An aspartate sits in the middle of a run of acidic side chains on the helical face of EspC, an excreted virulence factor from Actinoplanes. That face is the site for a 115-residue nanobody, numbered here sequentially along the chain, as is the target.

The target sequence, possibly a single domain of the protein: MPDRGAELGVDLYWLSTVANDDLPSVANVFTDASTNLSSAGASVDALMRRPSAFGGGTSPIFEGWHGLHATTLRFLNDTVDSLEDTSRALNLAIDHYTDTDTEAKRAFDEKTAQLGAATPAPVK

The starting nanobody: QVQLVESGGGLVQAGGSLRLSCAASGFTSRIYEMAWYRQAPGKEREWVAAIIGRYGRTKYADSVKGRFTISRDNAKNTVYLQMNSLKPEDTAVYYCYVDSGDIYWGQGTQVTVSA

Computed backbone of the complex, before any changes:
């Protein structure tokens, strides 16, 4: 019979590279976008706090900008959280299967030694 | 009622350290991001550091990377900025920023770094 534990261990290794390299790399891109958008919004907010320049009341354009900006920031931050949730869930699953299947653990560890442990993308 | 209360500013010599705190209260919805901004006289407000999301991913402006550390205490809804190796260029009013779906700013705390 084929060694099903060894096949599982190899699959878990490649899944670990998704969990620990690919997903964190994408999360980092979204994190950078979030901080850039926050900074841009802070600049706009400072300009809009000068009421005499804008007639003393709220402008429909300012309200539209504020709503779009807040919604976009929420989307970016929710996406980062979802990517991190997925990475953590994958790692928990990998730990579970490598803890309960000795041949999967052995094959996983062999692949890790052969190709290296997954590492997150560098933070710029 | 939402309140952001900053503290920890002051006068310090170059090379010194300060720790800023911002206690957030009155929030009824999830806080997505907490951050620090600063504004020197005659300059635009600039982003310094942020702590983002449920898991607290951190990011820093290049000018403070390696010297400043943002952290938070979720039990107290408080964000901190540990500022080490301070330079005269760090002199500014530091503002707490919170995004919970609406954007909130603190009143600011003065940091002055003397040569």
């Amino acid at each position: 019979m084929p060694d099903r534990g060894a096949e599982l261990g190899v699959d878990l290794y490649w899944l670990s590279t998704v969990a620990n390299d690919d997903l964190p790399s994408v999360a980092n891109v979204f994190t950078d976008a979030s901080t850039n958008l926050s900074s841009a919004g802070a600049s706009v907010d400072a300009l809009m706090r000068r009421p005499s320049a804008f007639g003393g009341g709220t402008s429909p354009i300012f309200e539209g900008w504020h709503g779009l900006h807040a919604t976009t920031l929420r989307f970016l931050n929710d996406t980062v959280d979802s990517l991190e949730d997925t990475s953590r869930a994958l790692n928990l699953a990998i730990d579970h299967y490598t803890d309960t299947d000795t041949e999967a653990k052995r094959a996983f560890d062999e692949k890790t030694a052969q190709l290296g442990a997954a590492t997150p993308a560098p933070v710029k | 009622q939402v309140q952001l209360v900053e503290s920890g500013g002051g006068l310090v010599q170059a090379g010194g350290s300060l720790r800023l705190s911002c206690a957030a209260s009155g929030f009824t919805s999830r806080i997505y991001e907490m951050a620090w901004y600063r504004q020197a006289p005659g300059k635009e407000r600039e982003w310094v550091a942020a702590i983002i999301g449920r898991y607290g991913r951190t990011k820093y402006a290049d000018s403070v990377k390696g010297r400043f550390t943002i952290s938070r205490d979720n039990a107290k809804n408080t964000v901190y900025l540990q500022m080490n190796s301070l330079k005269p260029e760090d002199t500014a009013v530091y503002y707490c920023y919170v995004d919970s779906g609406d954007i909130y700013w603190g009143q600011g705390t003065q940091v002055t770094v003397s040569a």

The aspartate is the target's Asp81, flanked by Asp78, Glu84 and Asp85. The nanobody meets this stretch with Arg30 from CDR1 and Arg54, Tyr55 and Arg57 from CDR2, while its framework residues Tyr37, Trp47 and Trp105 lie against the target's Thr35, Ser39 and Ala42. All structures and changes in binding described here are computed, and none is measured at the bench. Each mutant is made from, and compared with, the best design so far, which I call the parent.

When T58I+G101D is introduced into the starting design, predicted binding improves. Binder position 58 makes no steady contact as either residue, and Asp101 only grazes the target's Arg74, much as the glycine did. An acid near that arginine may be favorable, but the contacts do not really explain the gain. This mutant becomes the parent.

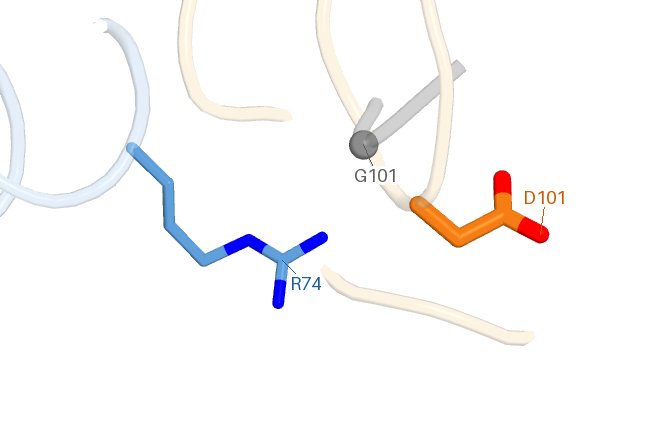
G101D beside the target's Arg74, with the old side chain in gray, the new one in orange and target residues in blue. Dashes in these pictures mark polar contacts in a single prediction; the description keeps to bonds found in a majority of the models.

For Y32P+E33Q+I103V, the model expects binding to rise. Pro32 gives up the tyrosine's packing against the target's Arg74 and most of that against Asn77, and Val103 shifts from the target's Leu73 to Asp45. Gln33 keeps the glutamate's hydrogen bond to Ser38 and adds one to Ser34. A neutral amide plausibly suits this acidic target better than a carboxylate, though its share of the gain is not isolated. All three substitutions carry forward.

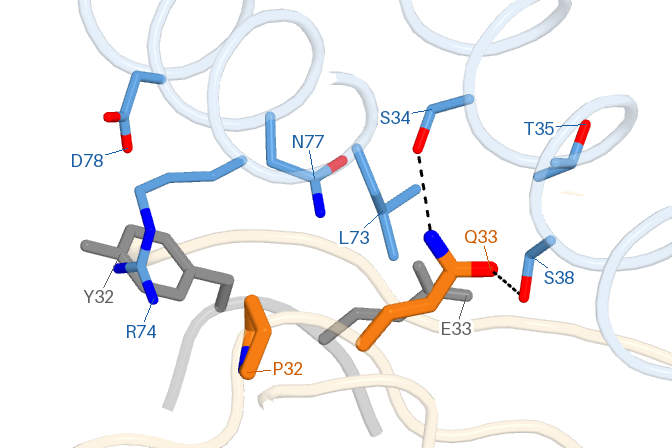
E33Q and Y32P with the target's Ser34, Ser38, Arg74 and Asn77.

Predicted affinity following D99L+V103I increases over the parent. The binder's Asp99 hydrogen-bonded to the target's Ser38 and His69, whereas Leu99 lies against Leu73 and Arg74. The restored Ile103 settles against His66 and Ala70. I read this as a partly nonpolar patch preferring hydrocarbon to a charge, even at the cost of hydrogen bonds. This is the new parent.

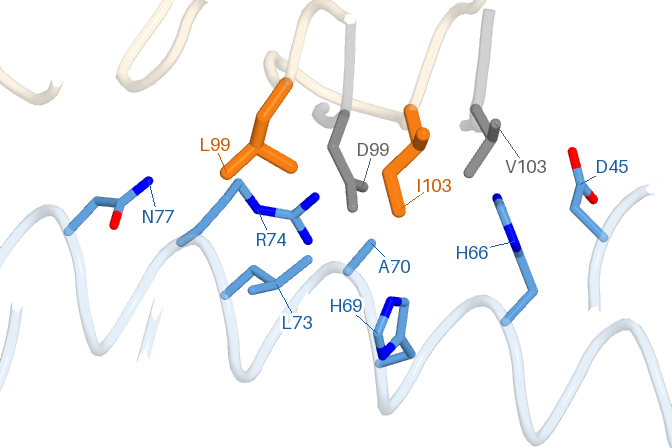
D99L and V103I with the target's His66, Ala70, Leu73 and Arg74.

In the I52R+Y97R mutant, the modelled interaction is far weaker than in the parent. Arg52 leaves the isoleucine's place against the target's Asn77 to hydrogen-bond with Ser34 and Thr35, and Arg97 bonds to Ser38, which the tyrosine only brushed. Meanwhile the binder's Tyr37 loses hold of the target's Ser39. The new bonds probably cannot pay for fitting long, charged side chains into the middle of the interface. The parent stays.

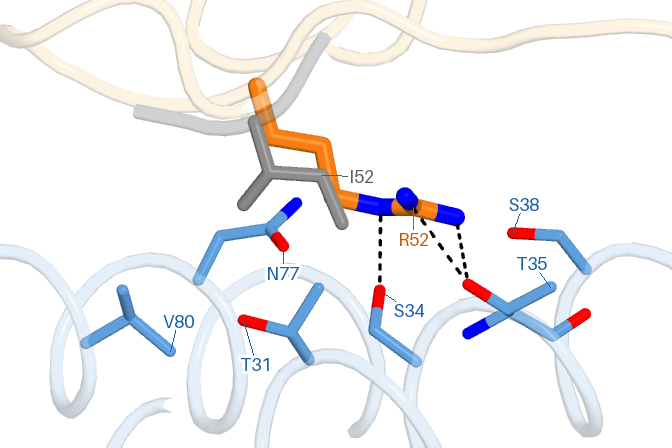
I52R with the target's Thr31, Ser34, Thr35 and Asn77.

Should R30Y+R57P be made, recognition of the target is predicted to deteriorate. Tyr30 cannot replace the arginine's salt bridge to the target's Asp78, and Pro57, though it touches Thr31 and Val80, forfeits the bridge to Glu84. The binder's Tyr55 also slips off Glu84 and Asp85. Lost charge pairing along the acidic stretch is the likely cost, and neither substitution is kept.

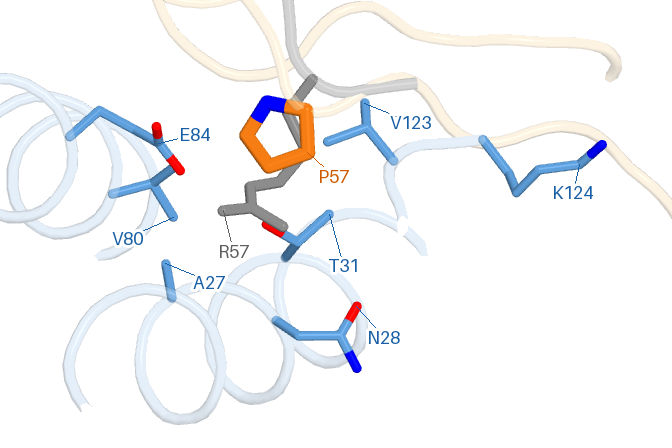
R57P with the target's Ala27, Thr31, Val80 and Glu84.

With G53L+Y55A+R57K, the binder is expected to hold the target far more loosely. Lys57 preserves the salt bridge to the target's Glu84, but Ala55 loses the tyrosine's contacts with Asp85 and Arg88. Leu53 finds no steady partner where the glycine lay close to Asp81, and the binder's Arg54 loses its backbone hydrogen bond and salt bridge to that aspartate. CDR2 seems to be seated less well, and the mutant is dropped.

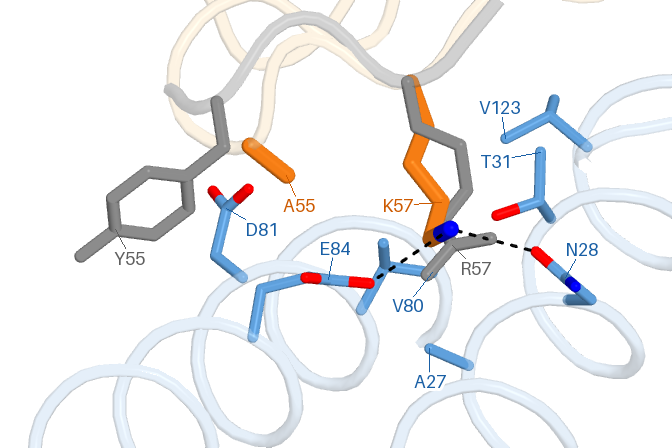
R57K and Y55A with the target's Asn28, Val80, Asp81 and Glu84.

When P32T+A50P+I58Y goes into the parent, computed binding improves. Pro32 merely rested against the target's Asn77, while Thr32 hydrogen-bonds to it through both backbone and side chain, a natural match for an amide. Pro50 sits more snugly against the target's Thr35 than alanine did, and Tyr58 makes no steady contact. Either of the first two could account for the gain. All three pass into the new parent.

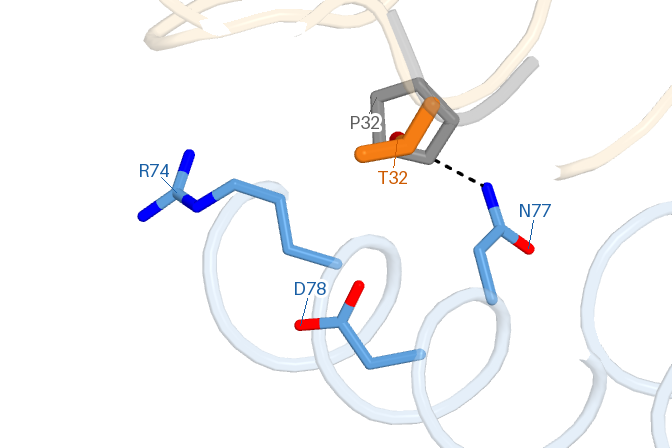
P32T with the target's Arg74, Asn77 and Asp78.

For R54S+Y55F+R57L, the model expects binding to fall. Ser54 still hydrogen-bonds to the target's Asp81, but the salt bridges to Asp81 and Asp85 are gone. Phe55 keeps the ring packing without the hydrogen bond to Asp85, and Leu57 touches Glu84 without pairing with its charge. Shape alone appears insufficient on this acidic surface, so the parent is retained.

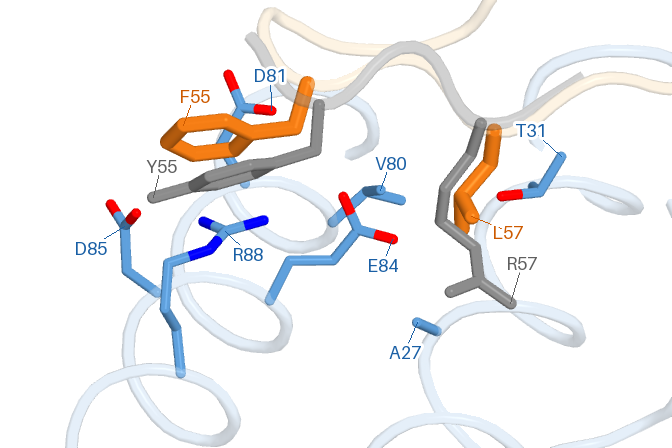
R57L and Y55F with the target's Val80, Glu84, Asp85 and Arg88.

Modelled affinity following I52T+D102S decreases. The smaller Thr52 still reaches the target's Asn77 but no longer Thr31, and Ser102 lacks the aspartate's hydrogen bond to His66. The binder's Thr32 also lets go of Asn77, and Pro50 of Thr35, which suggests that Ile52 may help seat its neighbors. The pair is discarded.

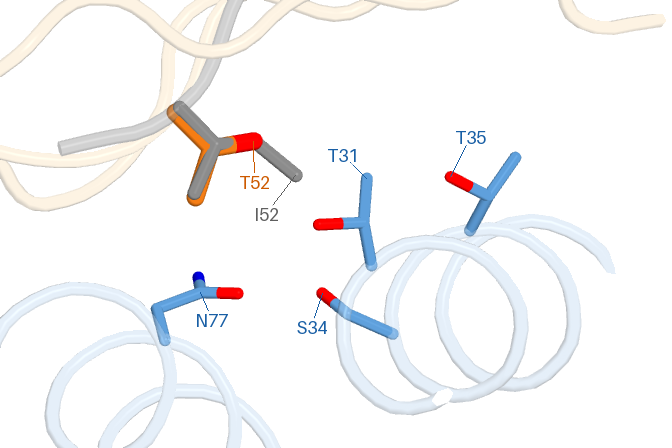
I52T with the target's Thr31, Ser34, Thr35 and Asn77.

In the G53Q+Y58W+Y97F mutant, predicted binding is far weaker than in the parent. The model cannot place this binder reliably, so there are no new contacts to read. Phe97 lacks the hydroxyl that bonded to the target's Ser38, and position 58 had no steady contact to lose. I suspect Gln53, since this is another large drop with a side chain added near the target's Asp81, but it is not tested alone. The parent stands.

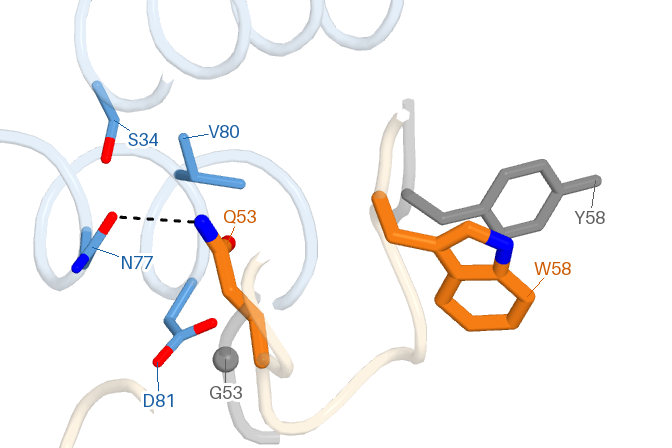
G53Q and Y58W, shown with the target's Asn77, Val80 and Asp81.

Should Y97R+S100T be made, recognition is expected to deteriorate. Arg97 hydrogen-bonds to the target's Ser38 as the tyrosine did, and Thr100 skims Arg74 as the serine did. The losses lie elsewhere: the binder's Thr32 gives up its backbone bond to Asn77, and Tyr37 parts from Ser39. The latter also happened with the earlier Arg97, so that side chain may disturb the framework contact. Neither change is kept.

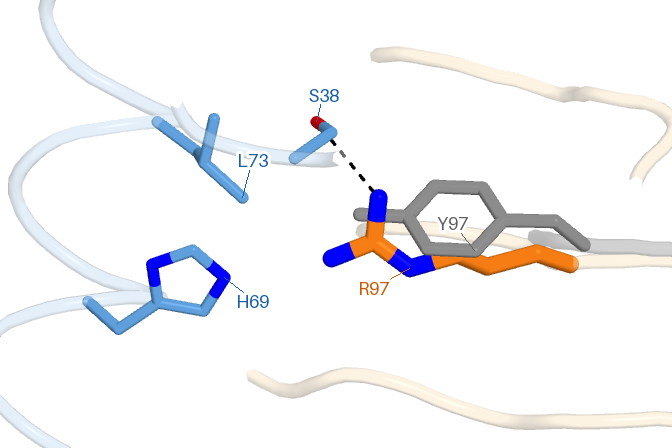
Y97R with the target's Ser38, His69 and Leu73.

Once G53K+R54G is introduced, the binder is predicted to bind far more loosely, and again no trustworthy arrangement of the complex emerges. Removing Arg54 takes away the side chain that bridged to the target's Asp81 and Asp85. Lysine one position earlier does not rescue the charge pairing, perhaps because the loop needs glycine's small size or backbone freedom there. The parent is unchanged.

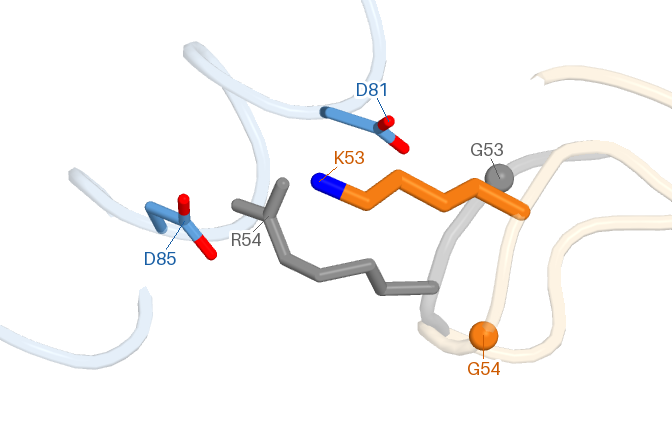
R54G and G53K with the target's Asp81 and Asp85.

When P50K+I103L is introduced, computed binding weakens. Lys50 still lies against the target's Thr35, and Leu103 meets His66 where the isoleucine now only brushes His69 and Leu73. However, the binder's Gln33 loses its bond to Ser34, and Tyr37 its contacts with Ser39. A long, charged residue at 50 may crowd this closely fitted region. The mutant is set aside.

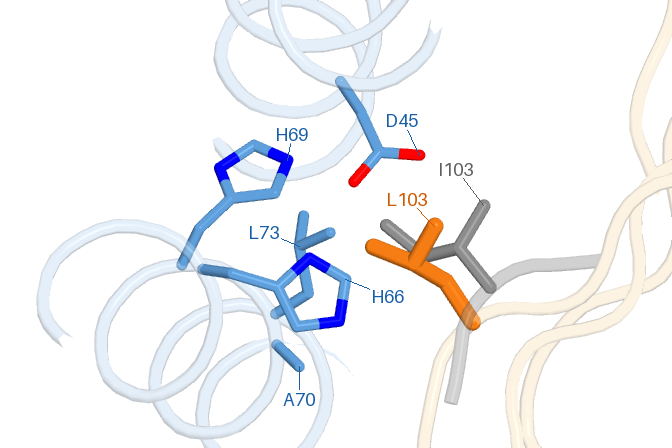
I103L with the target's His66, His69, Ala70 and Leu73.

For I52D+R54F+Y55F, the model expects binding to fall steeply. Asp52 leaves the target's Asn77 and hardly reaches Thr31. Phe54 abandons Asp81 and Asp85 for contact with Glu84, Phe55 slides toward Ser87, and the binder's Thr32 and Gln33 lose their bonds to Asn77 and Ser34. The binder shifts, plausibly because CDR2 has lost a positive charge and gained a negative one opposite an acidic surface. Nothing carries forward.

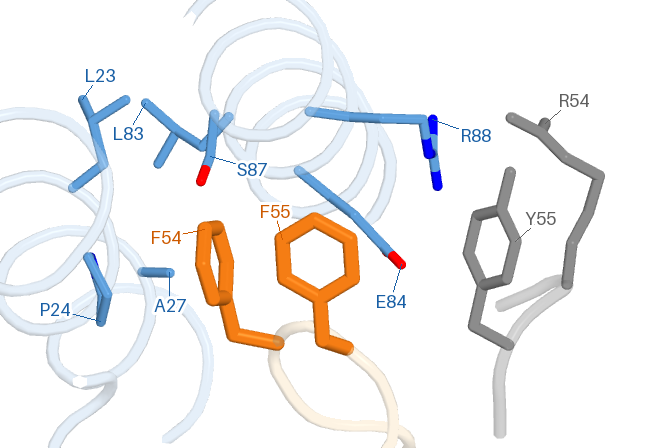
Y55F and R54F near the target's Glu84, Ser87 and Arg88, with the old binder laid onto the new pose.

Predicted affinity following T32A+R54Y+R57L decreases relative to the parent. Ala32 touches the target's Asn77 but no longer hydrogen-bonds to it. Tyr54 keeps only the backbone bond to Asp81, and Leu57 stays against Ala27 and Val80 while losing the polar links to Pro24, Asn28 and Glu84. The binder's Arg30 also releases Asp78, so the acidic stretch is probably left short of partners. The parent stays.

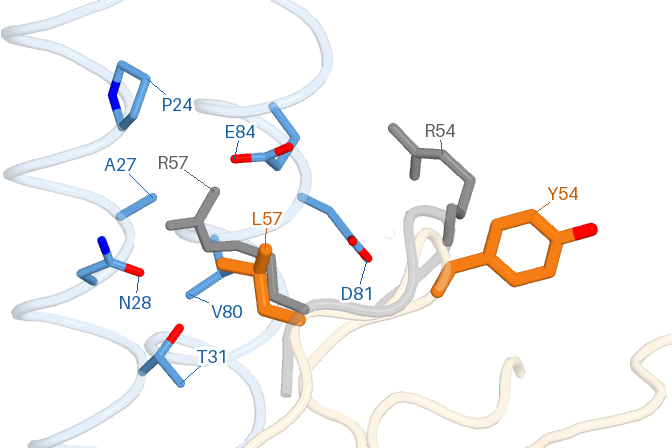
R57L and R54Y with the target's Ala27, Asn28, Asp81 and Glu84.

In the Y97T+L99F mutant, the modelled interaction is about as strong as in the parent. Thr97 loses the hydrogen bond to the target's Ser38, although the binder's Gln33 picks one up. Phe99 covers Leu73 and Arg74 as leucine did and extends to Ala70. Either both changes are tolerated or one offsets the other. With no clear gain, the parent is kept.

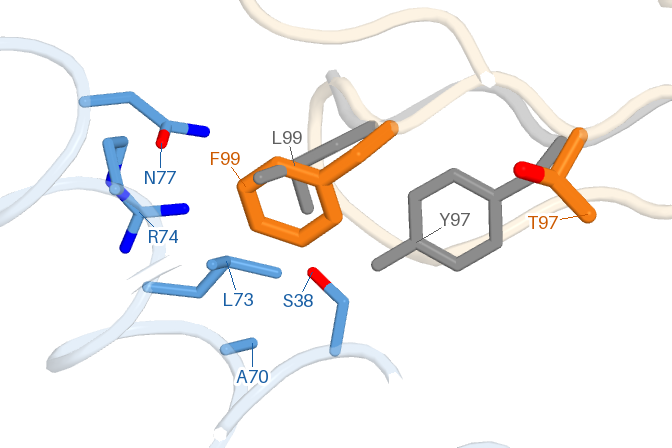
L99F and Y97T with the target's Ser38, Ala70, Leu73 and Arg74.

Should Y55R+R57D+D101E be made, recognition is predicted to deteriorate. Glu101 keeps the aspartate's backbone bond to the target's Arg74. Arg55, however, comes close to the target's Arg88, and Asp57 faces Glu84, formerly the arginine's salt-bridge partner. Repulsion between like charges is the probable explanation, and it shows that a positive residue does not suit every position along this helix. The mutant is dropped.

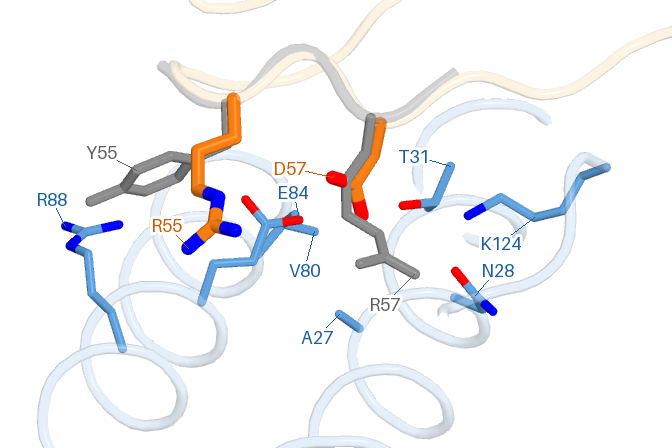
R57D and Y55R with the target's Asn28, Glu84 and Arg88.

With Q33F+S100R, the binder is expected to bind more loosely. Phe33 trades the hydrogen bond to the target's Ser34 for packing against Asn77, and the binder's Thr32 loses its bonds to that asparagine, possibly displaced by the ring. Arg100 gains a backbone bond to the target's Arg74, but Arg30 loses its bridge to Asp78. The parent is retained.

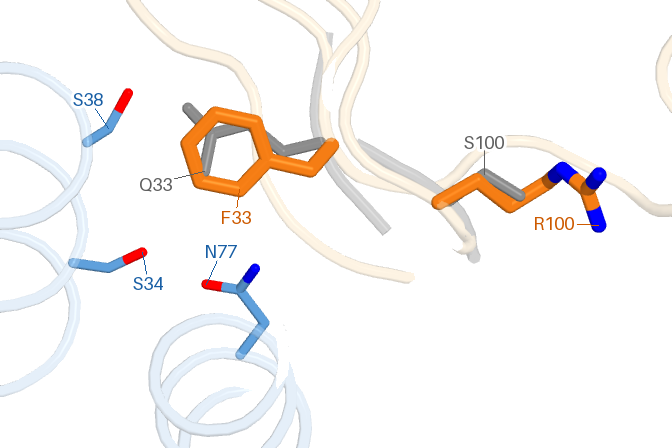
Q33F and S100R with the target's Ser34, Ser38 and Asn77.

When T32A+R54Y+L99M is introduced, predicted binding weakens. Met99 keeps the leucine's contacts with the target's Leu73 and Arg74 and adds Ala70. As before, Ala32 loses the hydrogen bonds to Asn77 and Tyr54 the salt bridges to Asp81 and Asp85. Since Arg57 is intact this time, that shared pair is the likely cause, though its members cannot be separated. The parent stands.

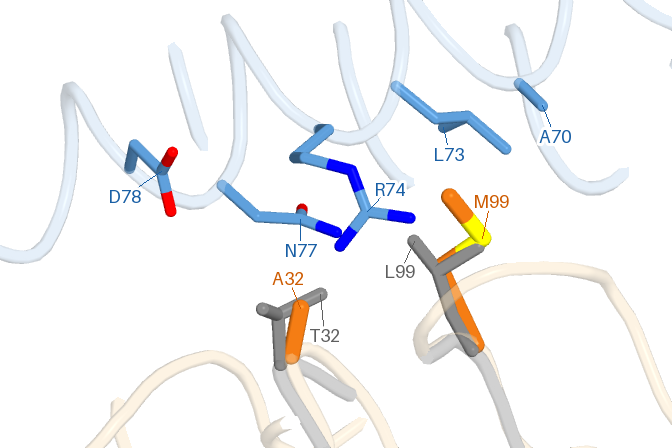
L99M and T32A with the target's Ala70, Leu73, Arg74 and Asn77.

The best design overall is therefore the parent formed by P32T+A50P+I58Y, which differs from the start by Y32T+E33Q+A50P+T58Y+D99L+G101D. It has a confidently modelled interface and is predicted to bind far better than the starting nanobody.

Its sequence: QVQLVESGGGLVQAGGSLRLSCAASGFTSRITQMAWYRQAPGKEREWVAPIIGRYGRYKYADSVKGRFTISRDNAKNTVYLQMNSLKPEDTAVYYCYVLSDDIYWGQGTQVTVSA

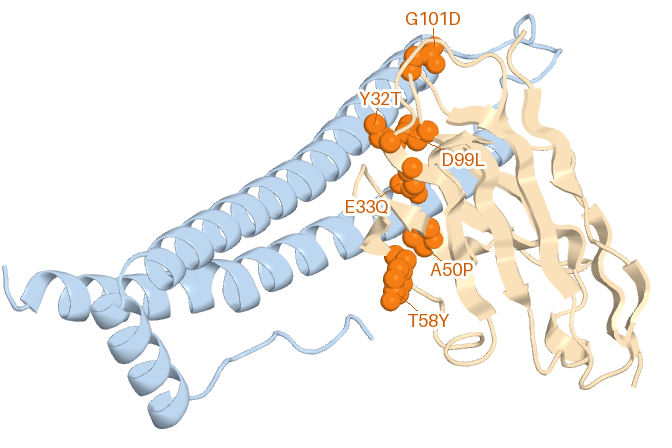
The final complex, with the target in pale blue, the binder in pale orange and the side chains that differ from the start as orange spheres.

Against this target, the predictions favor positive charge placed precisely along the acidic stretch: the binder's Arg30 opposite Asp78, Arg54 opposite Asp81 and Asp85, and Arg57 opposite Glu84. They favor tyrosine at 55, whose ring lies across Glu84, Asp85 and Arg88 while its hydroxyl bonds to Asp85, and glycine at 53, where every replacement came with a large predicted loss.

In the middle of the site they favor neutral hydrogen-bonding side chains, Thr32 for the target's Asn77 and Gln33 for Ser34, beside compact nonpolar ones, Pro50 and Ile52. The binder's Tyr37, Trp47 and Trp105, never varied, cover the target's Thr35, Ser39 and Ala42. In CDR3, a hydrophobic residue at 99 suits the patch around the target's Leu73, with Asp101 bonded through its backbone to Arg74 and Asp102 bonded to His66.

The predictions disfavor stripping the arginines, putting an acid at 52 or 57 or a base at 55, and forcing long charged side chains into 50, 52 or 97. Because every mutant combines substitutions, these preferences are inferred from patterns across mutants, and none is established for a single residue alone.